Biochemist: A phenylalanine sits on a strand of our target, the bacterial HicB family antitoxin of a type II toxin-antitoxin system, right where a 74-residue minibinder is modelled to dock.

The target sequence: MERYIGILRKTRSSDFGVEFPDLPGCFSAGSTLEEARAMASEALRLHLDGLAEDGENQPAPSDLDDVEKGLRGKRGEDFYALVEVEAEPEEQKVVRVNITLEEKLLKEIDSAASQEGMTRSGFLAEAARRSMSKARSTRPKSRARARRS

The starting binder: ENYIYKRYFKVEFKGVTIHLAVKKLPKEGKPIKVEFSDGLVIVIEKNPNDPDSYIVKVKEGDEEKEQIFKKRKQ

Modelled complex:
Amino acid sequence: MERYIGILRKTRSSDFGVEFPDLPGCFSAGSTLEEARAMASEALRLHLDGLAEDGENQPAPSDLDDVEKGLRGKRGEDFYALVEVEAEPEEQKVVRVNITLEEKLLKEIDSAASQEGMTRSGFLAEAARRSMSKARSTRPKSRARARRS
Amino acid sequence: ENYIYKRYFKVEFKGVTIHLAVKKLPKEGKPIKVEFSDGLVIVIEKNPNDPDSYIVKVKEGDEEKEQIFKKRKQ
Repeated sequence: MERYIGILRKTRSSDFGVEFPDLPGCFSAGSTLEEARAMASEALRLHLDGLAEDGENQPAPSDLDDVEKGLRGKRGEDFYALVEVEAEPEEQKVVRVNITLEEKLLKEIDSAASQEGMTRSGFLAEAARRSMSKARSTRPKSRARARRS
Repeated sequence: ENYIYKRYFKVEFKGVTIHLAVKKLPKEGKPIKVEFSDGLVIVIEKNPNDPDSYIVKVKEGDEEKEQIFKKRKQ
């Protein structure tokens, strides 16, 4: 679980914003409190993904007391609140791809997906995750089928 | 060209990568302005000269940057 303390702010001359003391450059904004808070989770996901892409480690999150202490003497805002924000799951990041498959295989995929109440793309993603998990584990047998010529 | 992905803006400013997320893109004449610690101010406005783009202005102290982002089709 990726959770960080956000500082939600608004002044008389501004809209609502959230910033993260542990993550310089990670922000959300909105004309309402609810909008800014909702987008904070997405901003956090985006920022953490950017760190991972750059090969950087996630900073350890500060606790609420430490963040509050850091704000003392820096107040000049009309309103602020400290909020704990959980990053959106990585599954929220999807891309469109085009693939080419044998027609019979595609029909079998669609049939299997339908039986499990999944979309084609959901089924394919799950099958890929399962296959990658198998590649990391020791298989008890490498025995080929017994029959051949 | 910089493009808006879903309502995210990515701006490099003072050696920091800024990722800003908004729920709704601003309407013409009604910019979104937010103020953060250490005097950082970010303004997002619809570009009056190009209805398919937005201007993001970032300012902290004497340093400022303006970057234009194009809206993706659809």

How do they meet?

Structural biologist: The binder's second strand pairs with the target strand carrying that phenylalanine, F27, beside a target helix bearing E42 and L46. All structures and outcomes here are model predictions, and experiments might disagree. Each candidate is compared with the parent, the best design so far.

Biochemist: The binder's H19, on strand 2, pairs its backbone with target G25 and F27, touches L46 and hydrogen-bonds to H47. Say we make H19->Q. Gain, loss, or no real change?

Structural biologist: A predicted gain, so this becomes the parent. Glutamine keeps the pairing and L46, trading H47 for a hydrogen bond to the target's A43 backbone. A slim polar side chain may fit better against the helix.

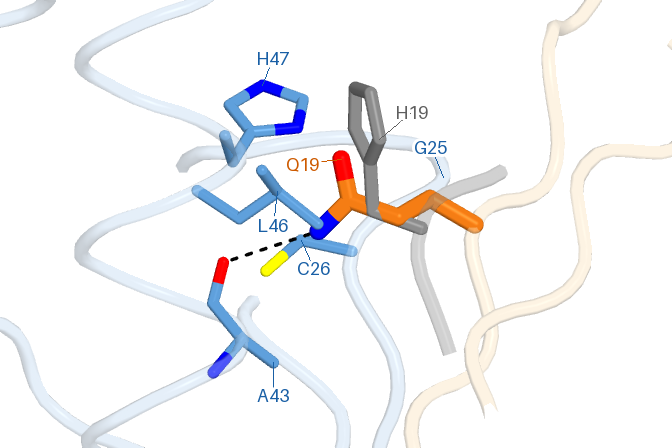
H19->Q near target A43, L46 and H47, with the old side chain gray, the new one orange and target residues blue. Only one of the repeated predictions is pictured each time, with dashes for its possible hydrogen bonds; the text goes by what most predictions agree on, which may be fewer bonds.

Biochemist: Next door, binder L20 rests on target F27 and S28. Quick check on L20->F: gain, loss, or wash?

Structural biologist: A large predicted loss. No reliable docking emerges, perhaps because the ring is too bulky for this spot.

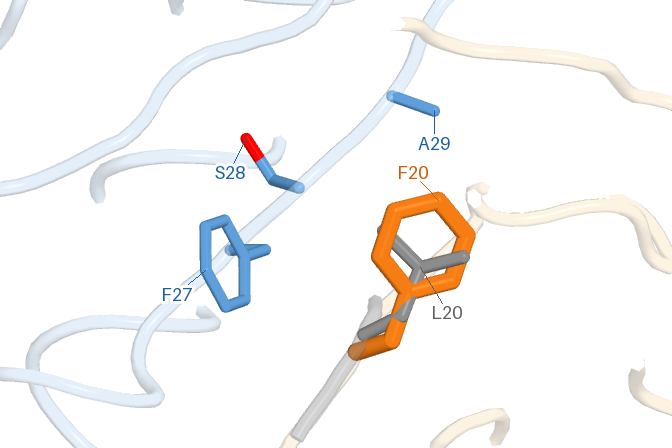
L20->F beside target F27, S28 and A29.

Biochemist: Binder A21, also on strand 2, pairs with target F27 and A29 and touches A43. Is A21->K likely to make the binder stickier?

Structural biologist: Yes, much stickier in the prediction, and we carry it forward. Lysine keeps the pairing, lies along target M39, A43 and L46, and forms a salt bridge with E42. It probably supplies both packing and a polar partner that alanine cannot. Binder Q19 meanwhile switches to target H47.

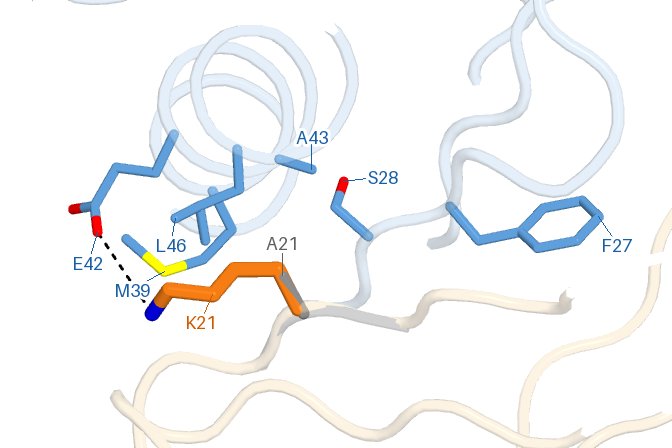
A21->K with target M39, E42, A43 and L46.

Biochemist: So Q19 now holds target H47 while pairing with G25 and F27. How does Q19->W compare with the parent?

Structural biologist: Its predicted affinity falls far short. The binder docks differently, with tryptophan against target L64, L82 and E84. The original site probably cannot accommodate so large a ring.

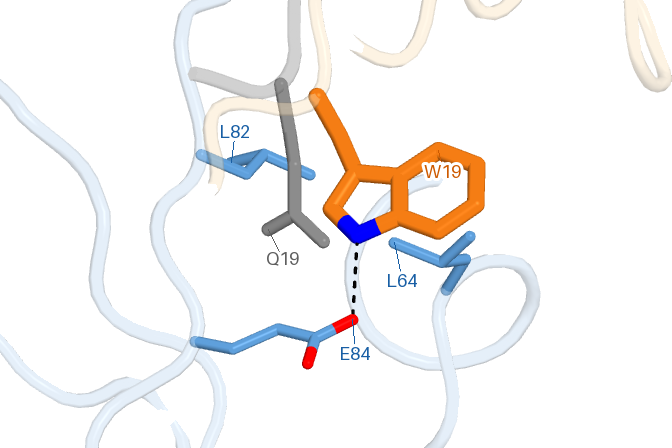
Q19->W near target L64, L82 and E84, with the parent overlaid on the candidate's pose.

Biochemist: On strand 3, binder S37 hydrogen-bonds to target E19 through side chain and backbone. What is the net effect of S37->V?

Structural biologist: No net effect is predicted, so the parent stays. Valine keeps the backbone bond and touches target I7 and L71, which may offset losing the hydroxyl.

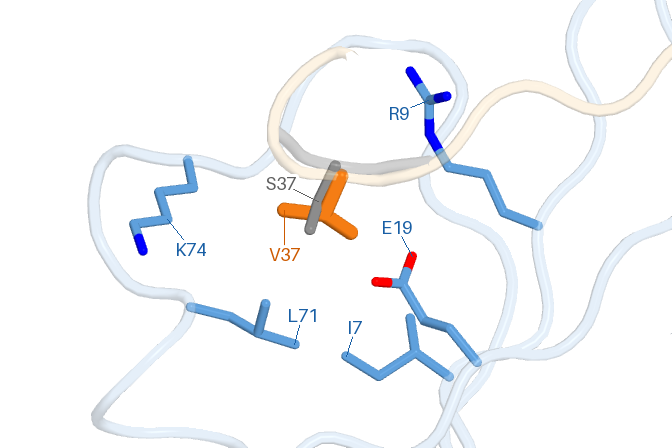
S37->V among target I7, E19 and L71.

Biochemist: Binder V34, on the same strand, sits against target D15, G17 and A29. Is V34->K favourable?

Structural biologist: No, it is predicted to be very unfavourable. The binder adopts another pose, with lysine on target F79. A long, charged side chain presumably fits poorly over small residues like glycine and alanine.

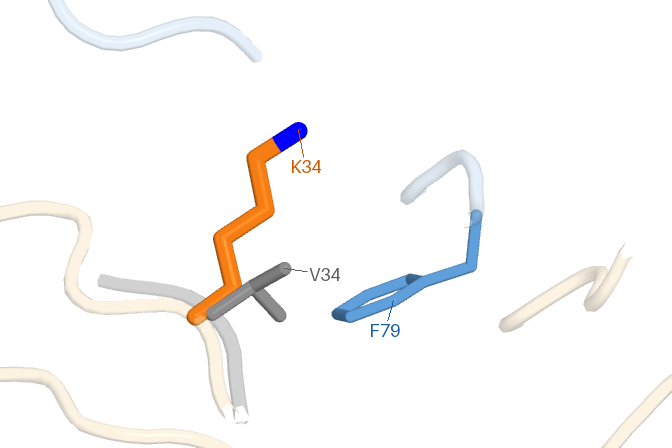
V34->K near target F79, with the parent overlaid on the candidate's pose.

Biochemist: Binder Q67, on strand 6, makes no lasting contact with the target. Would Q67->V bring a gain, a loss, or no real change?

Structural biologist: No real change in predicted binding, and we leave it out. Valine is also clear of the target.

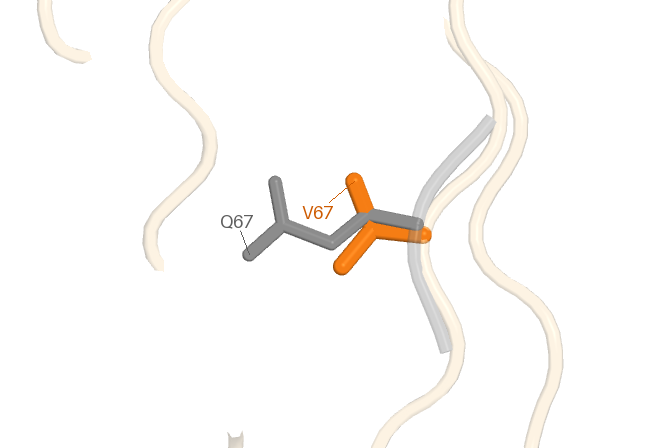
Q67->V, with no target residue close enough to draw.

Biochemist: Binder F36, on strand 3, covers target G17, V18, E19 and F27. F36->N: gain, loss, or wash?

Structural biologist: A predicted wash, so phenylalanine stays. Asparagine gives up most of that packing but hydrogen-bonds to target E19, which may compensate, although binder S37 lets go of E19.

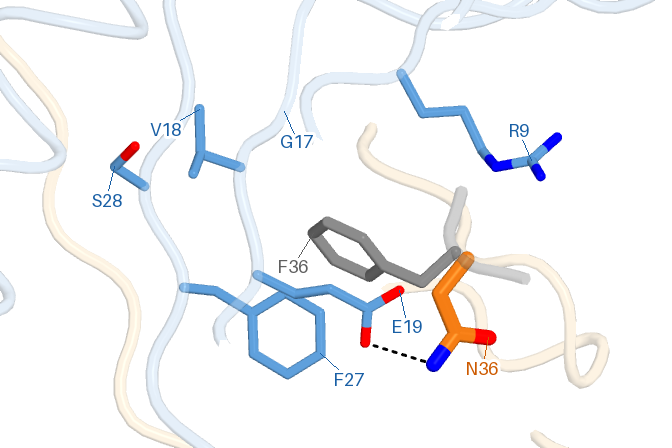
F36->N with target G17, V18, E19 and F27.

Biochemist: Binder I42, on strand 4, leans on target F27. Is I42->Y likely to be stickier?

Structural biologist: No, far less sticky by prediction. Tyrosine finds no stable contact, and binder Q19 loses target H47. The I42 contact also disappears harmlessly with Q67->V, so I suspect tyrosine's bulk disturbs the binder's packing.

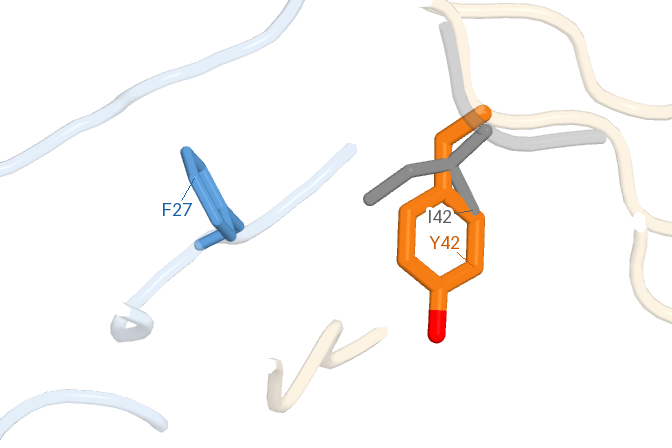
I42->Y beside target F27.

Biochemist: Back to binder K21, which lies along the target helix and bridges to E42. How does K21->N compare with the parent?

Structural biologist: It matches closely in predicted affinity, and lysine stays. Asparagine packs less but hydrogen-bonds to target E42, while binder R7 picks up a salt bridge there. Engaging E42 may matter more than length.

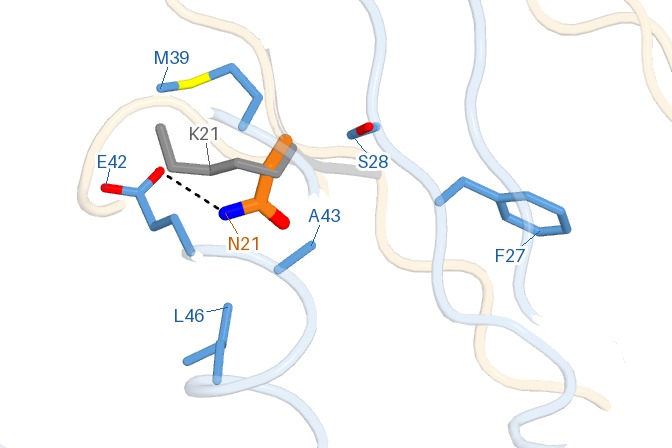
K21->N with target E42, A43 and L46.

Biochemist: The binder's loop residue Y5 grazes target L46, V16 on strand 2 skims P24 and G25, and I42 touches F27. What is the net effect of Y5->S, V16->I and I42->L together?

Structural biologist: None is predicted, so the parent stands. Serine makes no lasting contact, isoleucine still only skims, and leucine keeps F27. The mutations seem either peripheral or conservative.

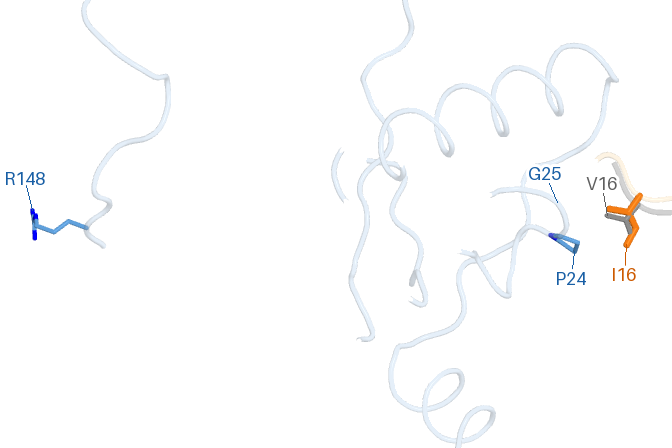
V16->I near target P24 and G25.

Biochemist: Binder I18, on strand 2, touches target F27, K21 bridges to E42, and K23, in a loop, rests on target E35 and M39. Is combining I18->V, K21->E and K23->R favourable?

Structural biologist: No, strongly unfavourable in the prediction. Valine keeps F27, but glutamate puts negative charge beside target E42. Arginine keeps lysine's contacts and bridges to target E126, though close to the positive R130. Repulsion at E42 is my suspect, but no mutation here is isolated.

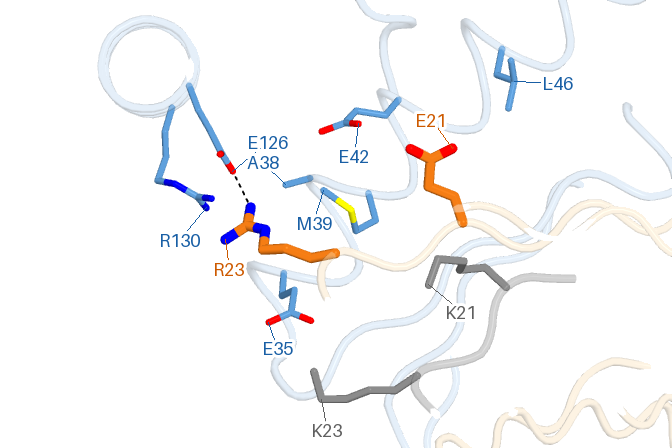
K21->E and K23->R with target E35, M39, E42, E126 and R130.

Biochemist: Binder L40, on strand 4, also presses on target F27. Say we make L40->R. Gain, loss, or no real change?

Structural biologist: A large predicted loss. Arginine hardly reaches the ring, and binder D38 ends up near the like-charged target E19. The surface around F27 probably needs nonpolar cover.

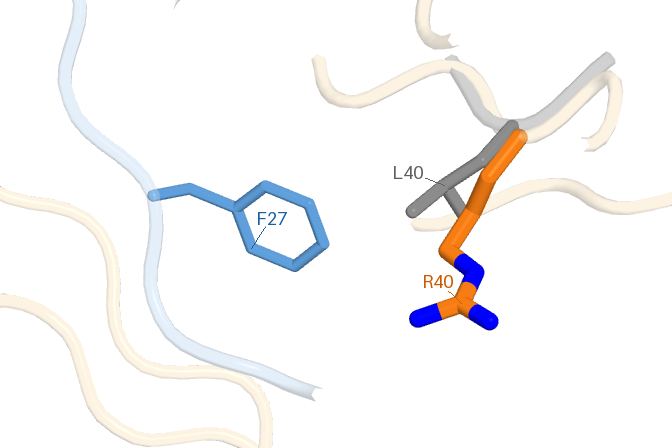
L40->R beside target F27.

Biochemist: The binder's loop residue K6 forms a salt bridge with target E91, K23 touches target E35 and M39, and F36 covers G17 through E19 and F27. K6->L, K23->Q and F36->N together: gain, loss, or wash?

Structural biologist: A heavy predicted loss. Leucine forfeits the bridge, glutamine keeps its packing, and asparagine hydrogen-bonds to target R9 and E19. F36->N alone is neutral, so removing positive charge near target glutamates may be responsible, or the combination itself.

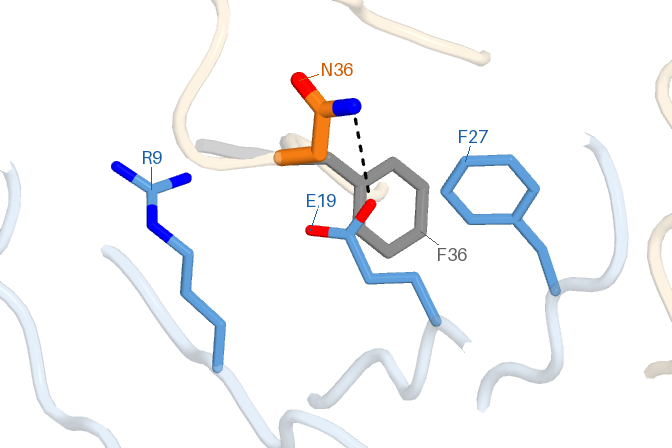
F36->N near target R9, E19 and F27, with the parent overlaid on the candidate's pose.

Biochemist: Consider binder L20 again, against target F27 and S28. Is L20->E likely to be stickier?

Structural biologist: No, it is expected to be far less sticky, and no dependable pose appears. Burying a carboxylate there is probably costly. Given the phenylalanine candidate, both shape and nonpolar character seem to count.

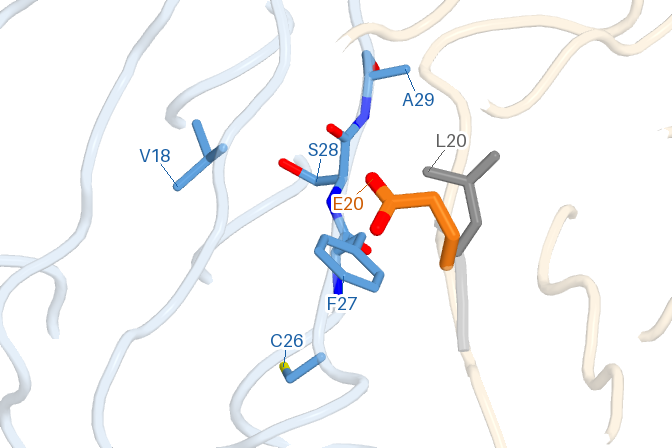
L20->E near target F27 and S28, with the candidate laid onto the parent's pose.

Biochemist: The binder's loop residues R7 and K30 have no lasting target contact, nor does Q67. How does a candidate with R7->N, K30->E and Q67->V compare with the parent?

Structural biologist: It outperforms the parent in predicted affinity and replaces it. None of the new residues holds the target, so contacts do not explain the gain. Q67->V alone is neutral, but I cannot credit any single mutation.

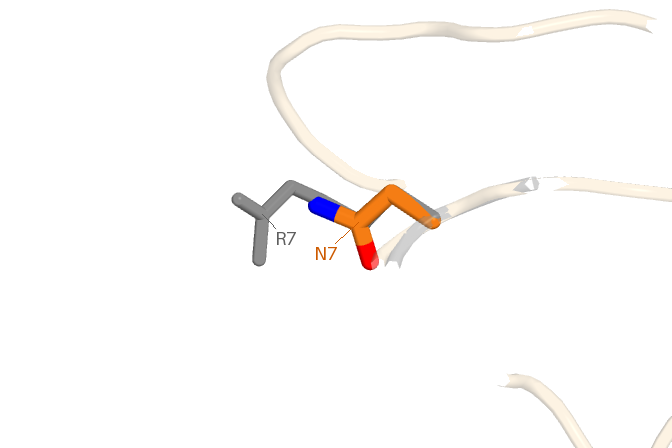
R7->N, with no target residue close enough to draw.

Biochemist: Binder K21 still packs along target M39, A43 and L46 and bridges to E42. What is the net effect of K21->L?

Structural biologist: A net loss in predicted binding. Leucine keeps the backbone pairing and packing but offers E42 no polar partner. Since asparagine is tolerated, that partnership looks like the missing piece.

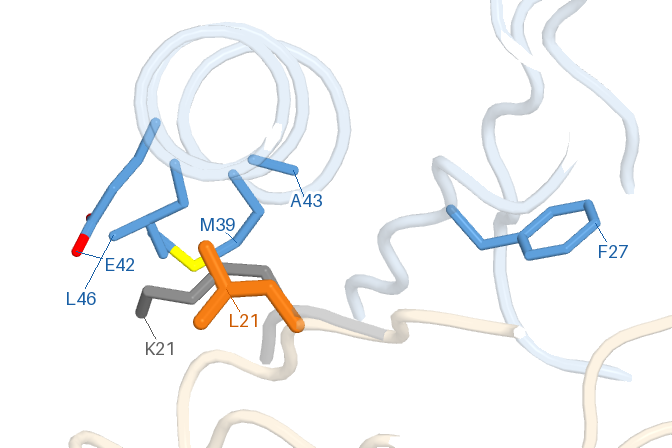
K21->L with target M39, E42, A43 and L46.

Biochemist: Binder L20 and L40 both contact target F27, while K33, on strand 3, hydrogen-bonds to S13 and pairs with D15. Are L20->A, K33->R and L40->K favourable together?

Structural biologist: No, the prediction is very unfavourable, with no credible docking. Losing both leucines from F27 is a plausible cause, as each is sensitive to other single mutations, but their effects cannot be separated from the arginine's.

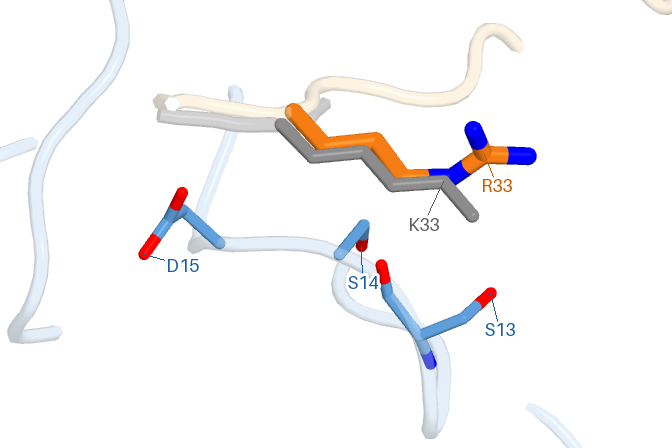
K33->R near target S13, S14 and D15.

Biochemist: Which design is best overall?

Structural biologist: The one carrying H19->Q, A21->K, R7->N, K30->E and Q67->V. It is predicted to bind far better than the start, with a confidently modelled interface.

Its sequence: ENYIYKNYFKVEFKGVTIQLKVKKLPKEGEPIKVEFSDGLVIVIEKNPNDPDSYIVKVKEGDEEKEVIFKKRKQ

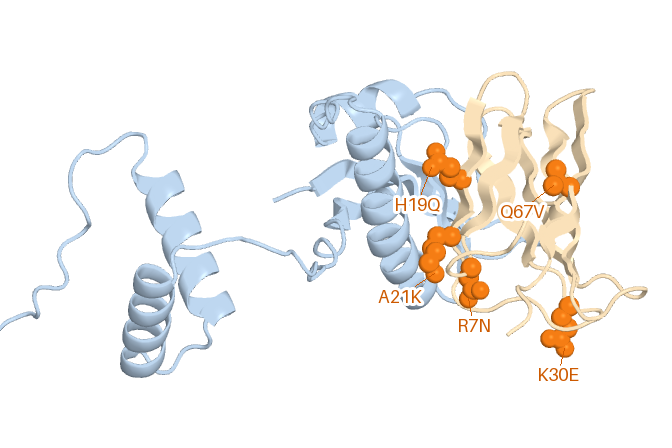
The final complex, with the target pale blue, the binder pale orange and the side chains that differ from the start as orange spheres.

Biochemist: What does this target want from a binder?

Structural biologist: The predictions favour backbone pairing from binder positions 19 and 21 to target G25, F27 and A29, and from 33 to D15. Around target F27, they favour aliphatic side chains: leucine at binder 20 and 40, supported by I18, and isoleucine or leucine at 42. Binder 34 suits a compact nonpolar residue such as valine.

Toward the target helix, they favour glutamine at binder 19 and a polar partner for E42 at 21, either lysine or asparagine. Keeping binder K6 and K23 near target glutamates looks prudent, though neither is examined alone. Positions 36 and 37 are more forgiving.

They argue against large rings at binder 19, 20 and 42, charge at 20, 34 and 40, and a purely nonpolar or, probably, acidic side chain facing target E42.